Biochemist: The target is Activator of Hsp90 ATPase homologue 1/2-like C-terminal domain-containing protein, from Bacillales: MEGKVLQMDGHRVVSFERYLKHPVEKVWRAITNPEHMAKWLTVQSEMELRVDGQLAFRWDNGDLVEGKITKIDPPHELEYTWLEEASGYSVVRWRLKDEGERCLLHLTHTFYEVAVVPDYLAGWHVHLEALDEVINDQFTRFPWERVKEMRSKYTSIMN

The starting design is a 64-residue minibinder: SKEEKKIRQLESTLSLLEEVGKRIEESAAKIKANPGNEREIKYNERLQKYYSRFQEKFERILKQ

The two are predicted to dock like this:
């Protein structure tokens, strides 16, 4: 449930695992369909679902992530570059394992230029909670106040 | 050891340079096919900036 930071030679990896009570195909649709993603991750998203397909994610505060899909194997694996001013060059990878009526989701975000800060962990932590709510048809709004809570928690854990 | 860690860091950085370099080449081919693709041109320029920074990182590690 809680995220981890793995220190490697030359890069750092933020890692999350979640056990979702939904089939892999439903989870796959939620992480690849712009209408779903606009609820749990972004304000607006574009994503061409093919190798070398372009993507762009936008938020209300003007943040912009651009990138390209580097690997895609529906409904199990999606990997793309995550290019933004604050974190520089980074790569996001989704892996979905079929466990019957359930899905084991493994998210990694690999940073090559910046140290990992509590904000990266807190953000993904809450985005993944929102993802679960979207799939359960229980999403109402993105809980920004919970991001503040999780930032404090990860600050303590990482200290 | 310190020398073993340096070698692993150099290898990791070289792998990253190879990966980003491949992305630059693929992007350049798309730009050649469509020179008016401003979104692709901007993406290529960002990749080249990252590549240059990773080259500097490699050189810093090498000089340690």
């Amino acid at each position: 449930m809680e995220g981890k930071v793995l220190q490697m030679d030359g890069h750092r990896v933020v890692s999350f695992e979640r056990y979702l009570k939904h089939p892999v195909e439903k989870v796959w649709r939620a992480i690849t369909n712009p209408e779903h993603m606009a609820k749990w991750l972004t304000v607006q998203s574009e994503m061409e679902l093919r190798v070398d397909g372009q993507l762009a994610f936008r938020w209300d505060n003007g943040d912009l992530v651009e990138g390209k899909i580097t690997k895609i194997d529906p409904p199990h694996e999606l990997e793309y570059t995550w290019l933004e001013e604050a974190s520089g060059y980074s790569v996001v990878r989704w892996r979905l394992k079929d466990e019957g009526e359930r899905c084991l989701l493994h998210l990694t975000h690999t940073f090559y230029e910046v140290a990992v800060v509590p904000d990266y962990l807190a953000g993904w932590h809450v985005h993944l909670e929102a993802l679960d709510e979207v799939i359960n048809d229980q999403f109402t709004r993105f809980p920004w106040e919970r991001v503040k809570e999780m930032r404090s928690k990860y600050t303590s854990i990482m200290n | 050891s310190k020398e073993e860690k340096k070698i692993r860091q150099l290898e990791s950085t070289l792998s990253l340079l190879e990966e980003v370099g491949k992305r630059i080449e693929e992007s350049a081919a798309k730009i050649k096919a469509n020179p008016g693709n401003e979104r692709e041109i901007k993406y290529n320029e960002r990749l080249q900036k990252y590549y240059s920074r990773f080259q500097e990182k490699f050189e810093r590690i090498l000089k340690q």

Where does it sit?

Structural biologist: Its two helices lie across the target's strands and nearby loops. Target residues L83, Y89 and Y112 offer greasy surface, flanked by charged ones such as D52, E66, K68 and E113. All structures and binding effects here are computed estimates that experiments would need to confirm.

Biochemist: Each step swaps binder residues in the baseline, the best design so far. Take S12->L in helix 1, with Y43->K and Y50->S in helix 2. S12 hydrogen-bonds to the backbone of target D9. Y43 lies against target G67, K68 and L83 and bonds to T81, while Y50 covers L83, G88 and Y89. Is binding likely to be reinforced?

Structural biologist: No, it is predicted to stay about the same, so the baseline stands. The binder sits differently: L12 meets target T70 and V91, S50 hydrogen-bonds to E113, and K43 has no steady partner. The new placement may offset the lost rings.

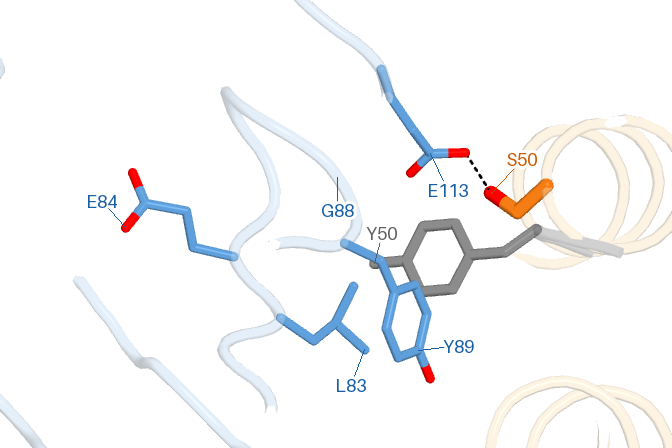
Y50->S near target L83, Y89 and E113, with the old side chain gray, the new one orange and target residues blue. Here and below, any dashes link polar atoms that lie close in one sampled model; the text goes by what most predictions agree on, which may be fewer bonds.

Biochemist: Next come Y43->Q, L47->V and K57->S, all in helix 2. Besides Y43's contacts, L47 grazes target L83 and Y89, and K57 bonds to the G10 backbone. Is this an improvement?

Structural biologist: No, a predicted step backward, with no reliable placement on the target. Shrinking these side chains may remove too much contact.

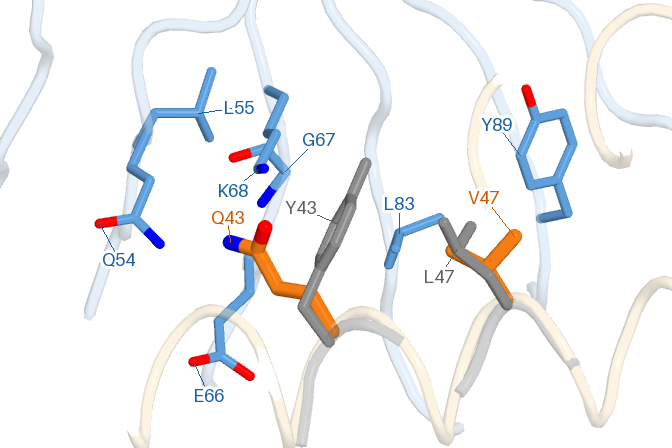
Y43->Q and L47->V laid onto the earlier pose, near target K68, L83 and Y89.

Biochemist: S12->D and Y43->V replace the serine bonded to target D9 and the ring against K68 and L83. A stronger binder or a weaker one?

Structural biologist: Weaker, by prediction, and its position is uncertain. Aspartate might repel target D9, and valine may be too short, but neither is tested alone.

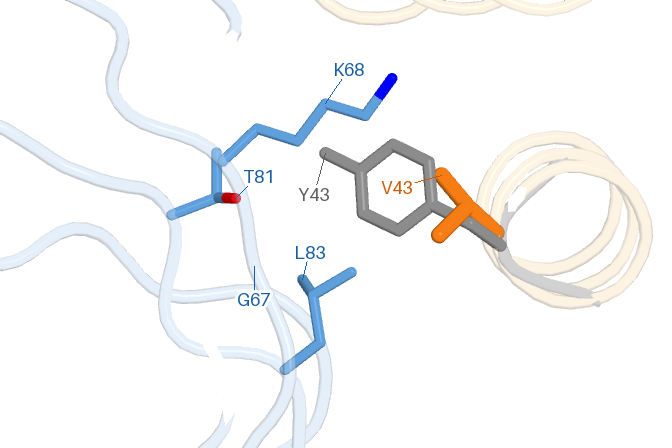
Y43->V laid onto the earlier pose, near target K68, T81 and L83.

Biochemist: In helix 2, R46 forms a salt bridge with target E66 and leans on L83, while L47 only brushes L83 and Y89. Would R46->K with L47->F set the binder back?

Structural biologist: No, it is a large predicted advance and becomes the baseline. K46 keeps the arginine's contacts, and F47 rests against target L83 and Y89, although binder Y43 loses its bond to T81. The larger ring plausibly fills the greasy patch better, but the swaps share the credit.

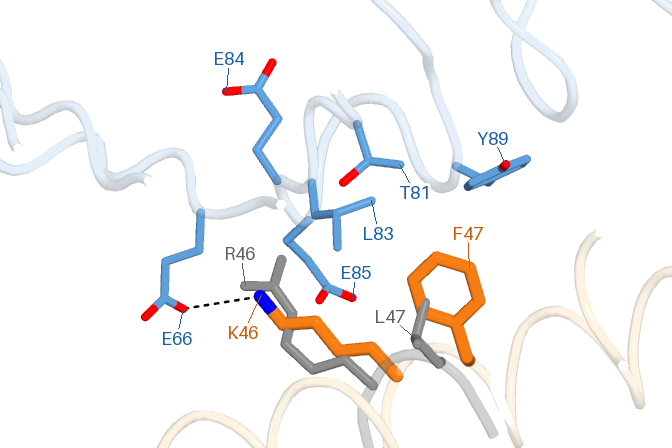
R46->K and L47->F beside target E66, L83 and Y89.

Biochemist: Now R8->E, S12->T and F47->L. In helix 1, R8 pairs with target D9 and S12 bonds to its backbone; F47 covers L83 and Y89. Better, worse or the same?

Structural biologist: Worse in the prediction. E8 turns to target Q7 and R12, and T12 to G10 and Y112. L47 still reaches L83 and Y89, but binder R53 loses its salt bridge to target E113. The new contacts apparently do not repay losing these links and the ring.

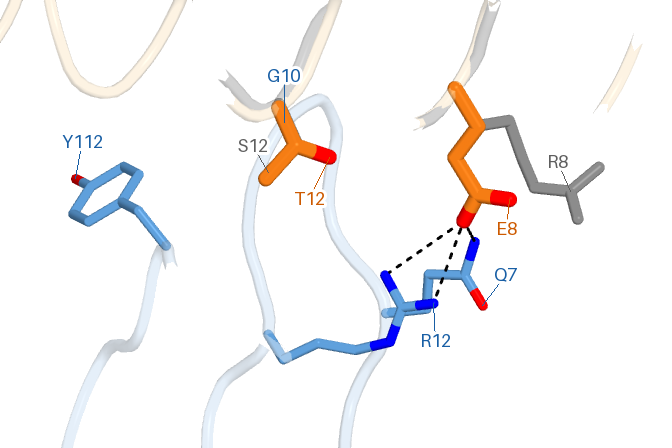
S12->T and R8->E near target Q7, G10, R12 and Y112, with the old binder laid onto the new pose.

Biochemist: Y43 now rests on target K68 and L83. Is Y43->F likely to reinforce the interaction?

Structural biologist: Yes, likely reinforced, and it is carried forward. F43 lies across target Q54, E66, G67 and K68, while binder R23, E26 and K30 gain contacts with target D52. The hydroxyl had already lost its bond to T81, so removing it may let the ring settle at little cost.

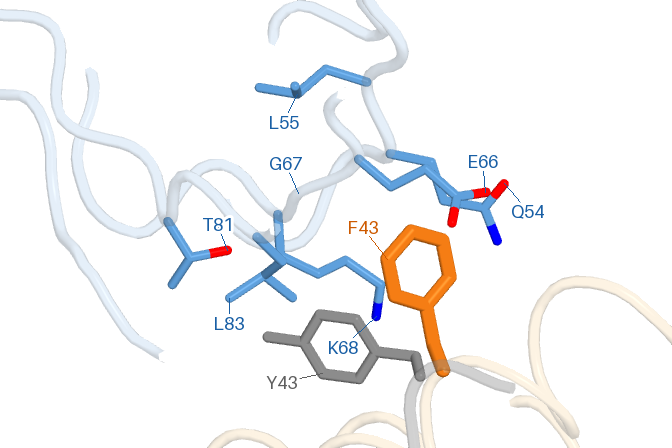
Y43->F among target Q54, E66, G67 and K68.

Biochemist: Helix 1's R23 now pairs with target D52, and Y50 covers L83, G88 and Y89. Does R23->D with Y50->S improve on the baseline?

Structural biologist: No, predicted binding falls sharply, and no dependable pose emerges. Reversing a charge while removing a ring probably disturbs both helices' footing.

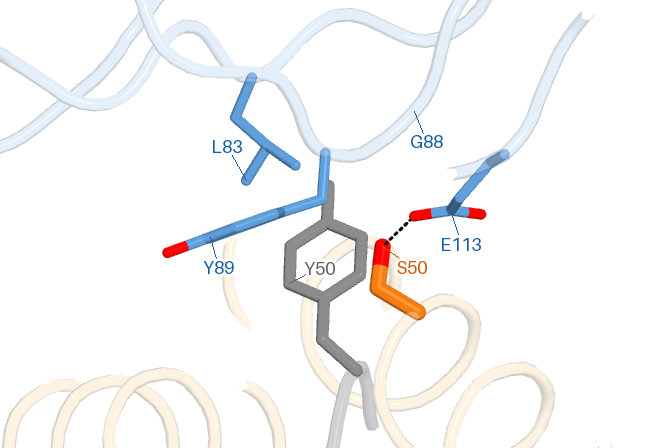
Y50->S near target L83, G88, Y89 and E113.

Biochemist: Take R23->D and Y50->S again, adding F43->K, which replaces the ring over target Q54 and E66 through K68. Stronger or weaker than the baseline?

Structural biologist: Predicted weaker. D23 pairs with target K68, K43 bonds to Q54 and touches E66, and S50 bonds to E113. These polar links seem a poor exchange for the rings and the D52 salt bridge.

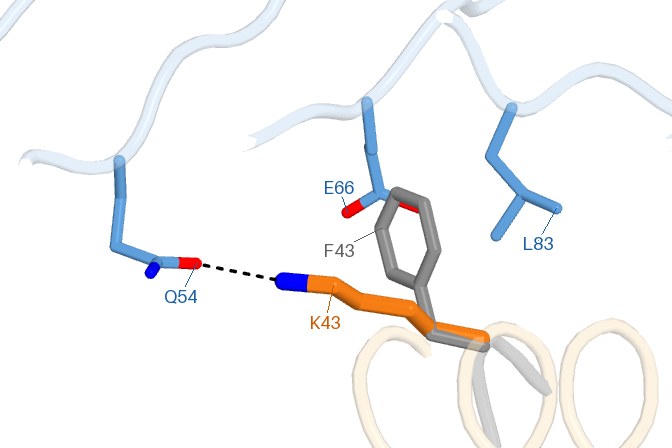
F43->K near target Q54, E66 and L83, with the old binder laid onto the new pose.

Biochemist: Would R23->D alone, replacing the arginine paired with target D52, be a step backward?

Structural biologist: Yes, modelled binding worsens greatly. D23 finds a salt bridge with target K68, but binder E26 and K30 lose contacts with D52. An acid here probably unsettles helix 1 beside that acidic residue.

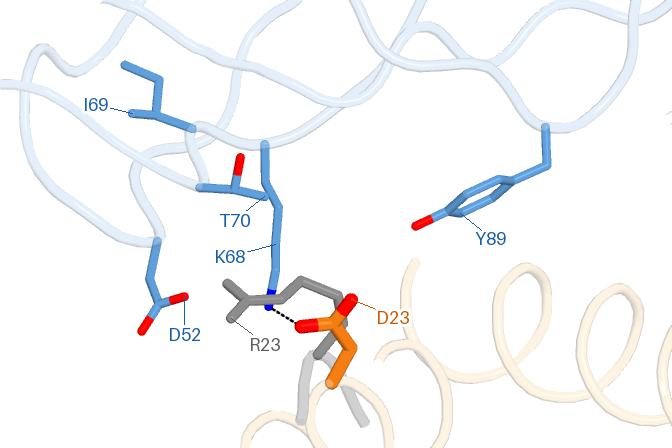
R23->D near target D52, K68 and T70.

Biochemist: Next, R23->Y, F43->L and N44->F. R23 pairs with target D52, F43 covers Q54 and E66 through K68, and N44 in helix 2 has no steady partner. Better, worse or unchanged?

Structural biologist: Better, as computed, and all three enter the baseline. Y23 rests on target T70, L43 covers the same residues as the ring did, and F44 makes no lasting target contact. Binder E19 bonds to target Y89 and binder S27 to K68, though F47 leaves Y89. Helix 1 may be better seated, but no single swap can be credited. Position 23 evidently need not be positive.

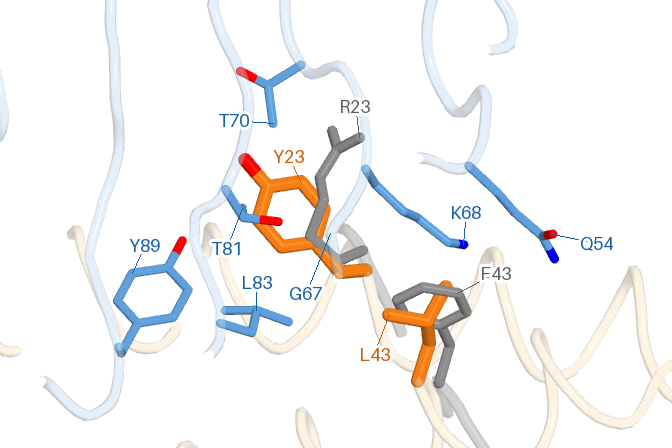
F43->L and R23->Y near target Q54, K68 and T70.

Biochemist: Helix 1's E26 touches target D52, despite their like charges. Is E26->V likely to reinforce binding?

Structural biologist: No, likely undermined. V26 still touches D52, but binder K30 loses its salt bridge there, and L43 loses target K68. The glutamate may help position K30, outweighing the repulsion.

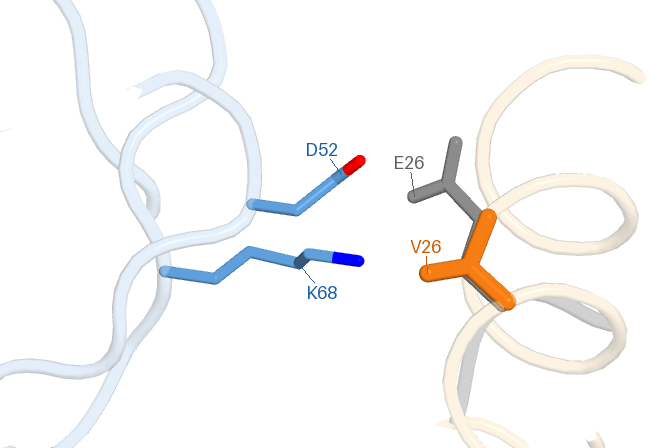
E26->V beside target D52 and K68.

Biochemist: Consider G21->A in helix 1, with K42->R and K57->E in helix 2. G21 has no steady partner, K42 pairs with target E66, and K57 bonds to the G10 backbone. An improvement?

Structural biologist: No, a large predicted setback, with the binder repositioned. R42 pairs with target E85 instead, while A21 and E57 hold nothing steadily. Glutamate cannot donate lysine's hydrogen bond, which may contribute to the shift.

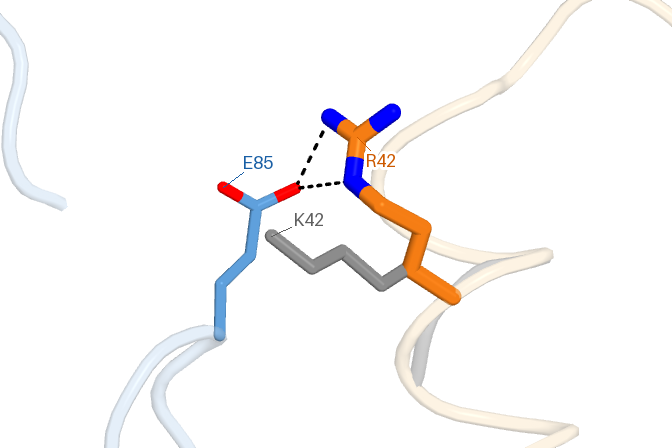
K42->R with target E85, the old binder laid onto the new pose.

Biochemist: Helix 2's E40 bonds to target Q54 and pairs with K68. Does E40->W make a stronger binder or a weaker one?

Structural biologist: A much weaker one, by prediction. W40 lies against target D52, Q54 and K68, but the glutamate's polar links vanish, as do binder S27's bond to K68 and K30's to the D52 backbone. Bulk seems to disrupt this polar network.

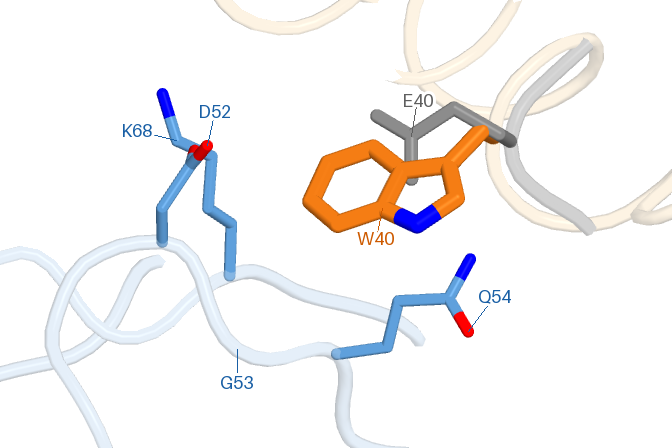
E40->W near target D52, Q54 and K68.

Biochemist: Now K30->P in helix 1, with R39->E and R53->W in helix 2. The original residues pair with target D52, E46 and E113, respectively. Would that be a step backward?

Structural biologist: Yes, a large one in the model, which cannot place the binder with confidence. Each swap removes a positive charge facing an acid, and proline may also distort the helix.

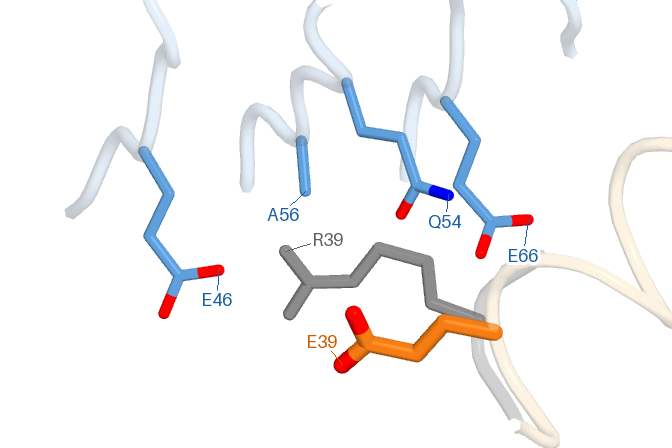
R39->E near target E46, Q54 and E66.

Biochemist: Helix 2's F54 nestles against target Y89, Y112 and E113. Is F54->I better, worse or the same?

Structural biologist: Predicted worse. I54 keeps no steady contact. Isoleucine is greasy too, but probably lacks the reach and flat face to meet those tyrosines.

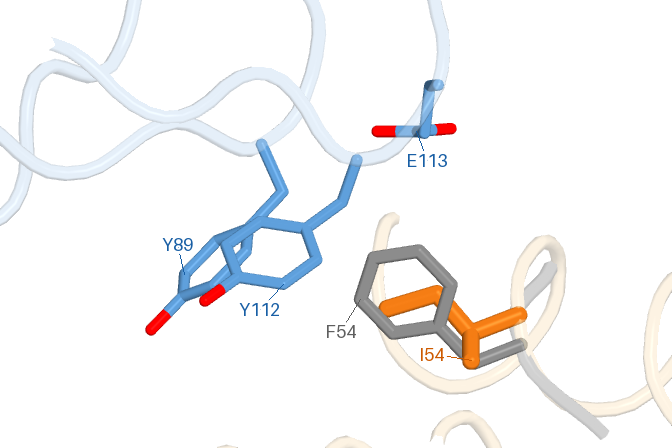
F54->I near target Y89, Y112 and E113.

Biochemist: Take S27->W, R39->Q and K42->I. S27 bonds to target K68, R39 pairs with E46, and K42 with E66. Is the interaction likely to be reinforced?

Structural biologist: No, likely much undermined. W27 lies against target D52, Q54 and K68 and bonds to Q54, but Q39 only skims Q54, and I42 skims E66. Binder Y23 also leaves target T70. Lost salt bridges and crowding could both contribute.

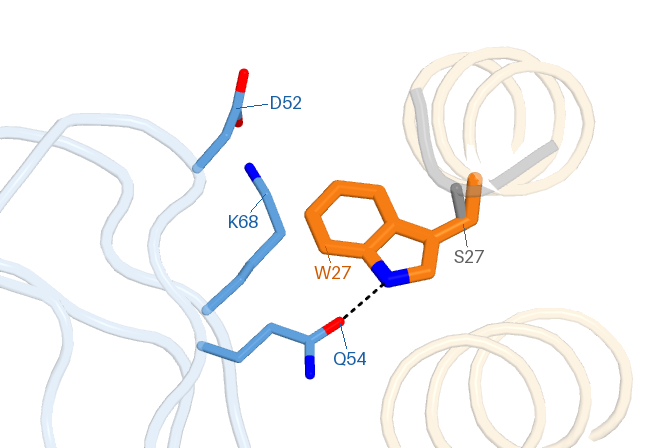
S27->W beside target D52, Q54 and K68.

Biochemist: In helix 1, L16 sits against target Y89 and Y112, and Y23 against T70. Is L16->R with Y23->R an improvement?

Structural biologist: No, predicted binding drops steeply, leaving the pose unresolved. Earlier baselines carried R23, so suspicion falls on putting a charge into L16's greasy site, though that swap is not isolated.

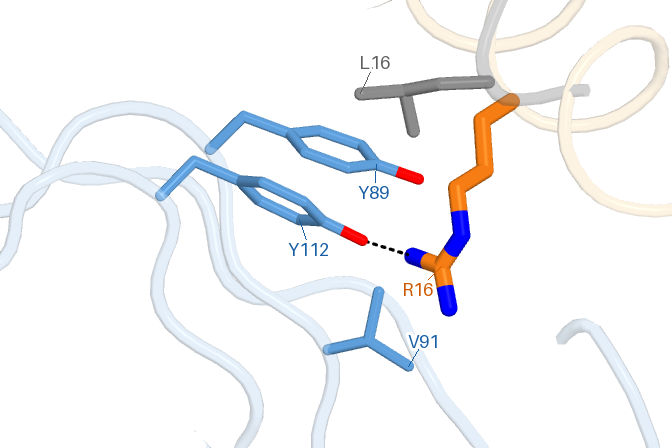
L16->R near target Y89, V91 and Y112.

Biochemist: Which design comes out best?

Structural biologist: The one carrying R23->Y, Y43->L, N44->F, R46->K and L47->F. It has a confidently modelled interface and is predicted to bind far better than the start: SKEEKKIRQLESTLSLLEEVGKYIEESAAKIKANPGNEREIKLFEKFQKYYSRFQEKFERILKQ

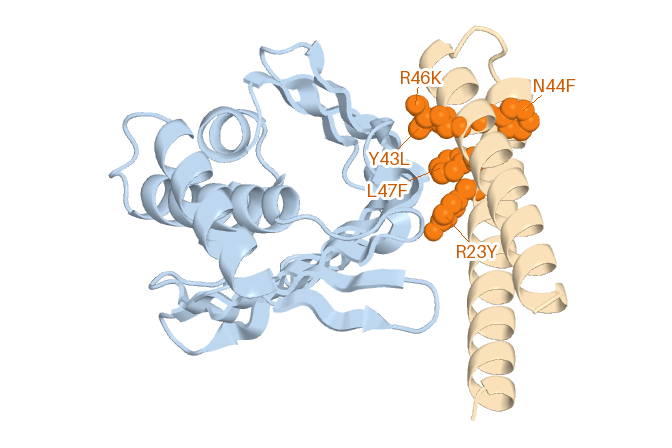
The final complex, with the target pale blue, the binder pale orange and side chains that differ from the start as orange spheres.

Biochemist: So what does this target want from a binder?

Structural biologist: The predictions favor a greasy center: binder L16, V20, F47, Y50 and F54 over target L83, Y89 and Y112, with the ring at 54 supported by a single swap. Binder position 43 suits phenylalanine or, in combination, leucine, and tyrosine at 23 fits against target T70.

Around that center, they favor keeping binder R8, K30, R39, K42 and R53 opposite target D9, D52, E46, E66 and E113, and binder K57 by the G10 backbone, though the evidence comes from combined swaps. Binder S27 and E40 supply polar partners for target K68, and E26 is worth keeping despite its charge.

They disfavor an acid at binder position 23, valine at 26, tryptophan at 40 and, less certainly, tryptophan at 27 or a charge at 16. A new contact can cost more than it brings when its neighbors lose theirs.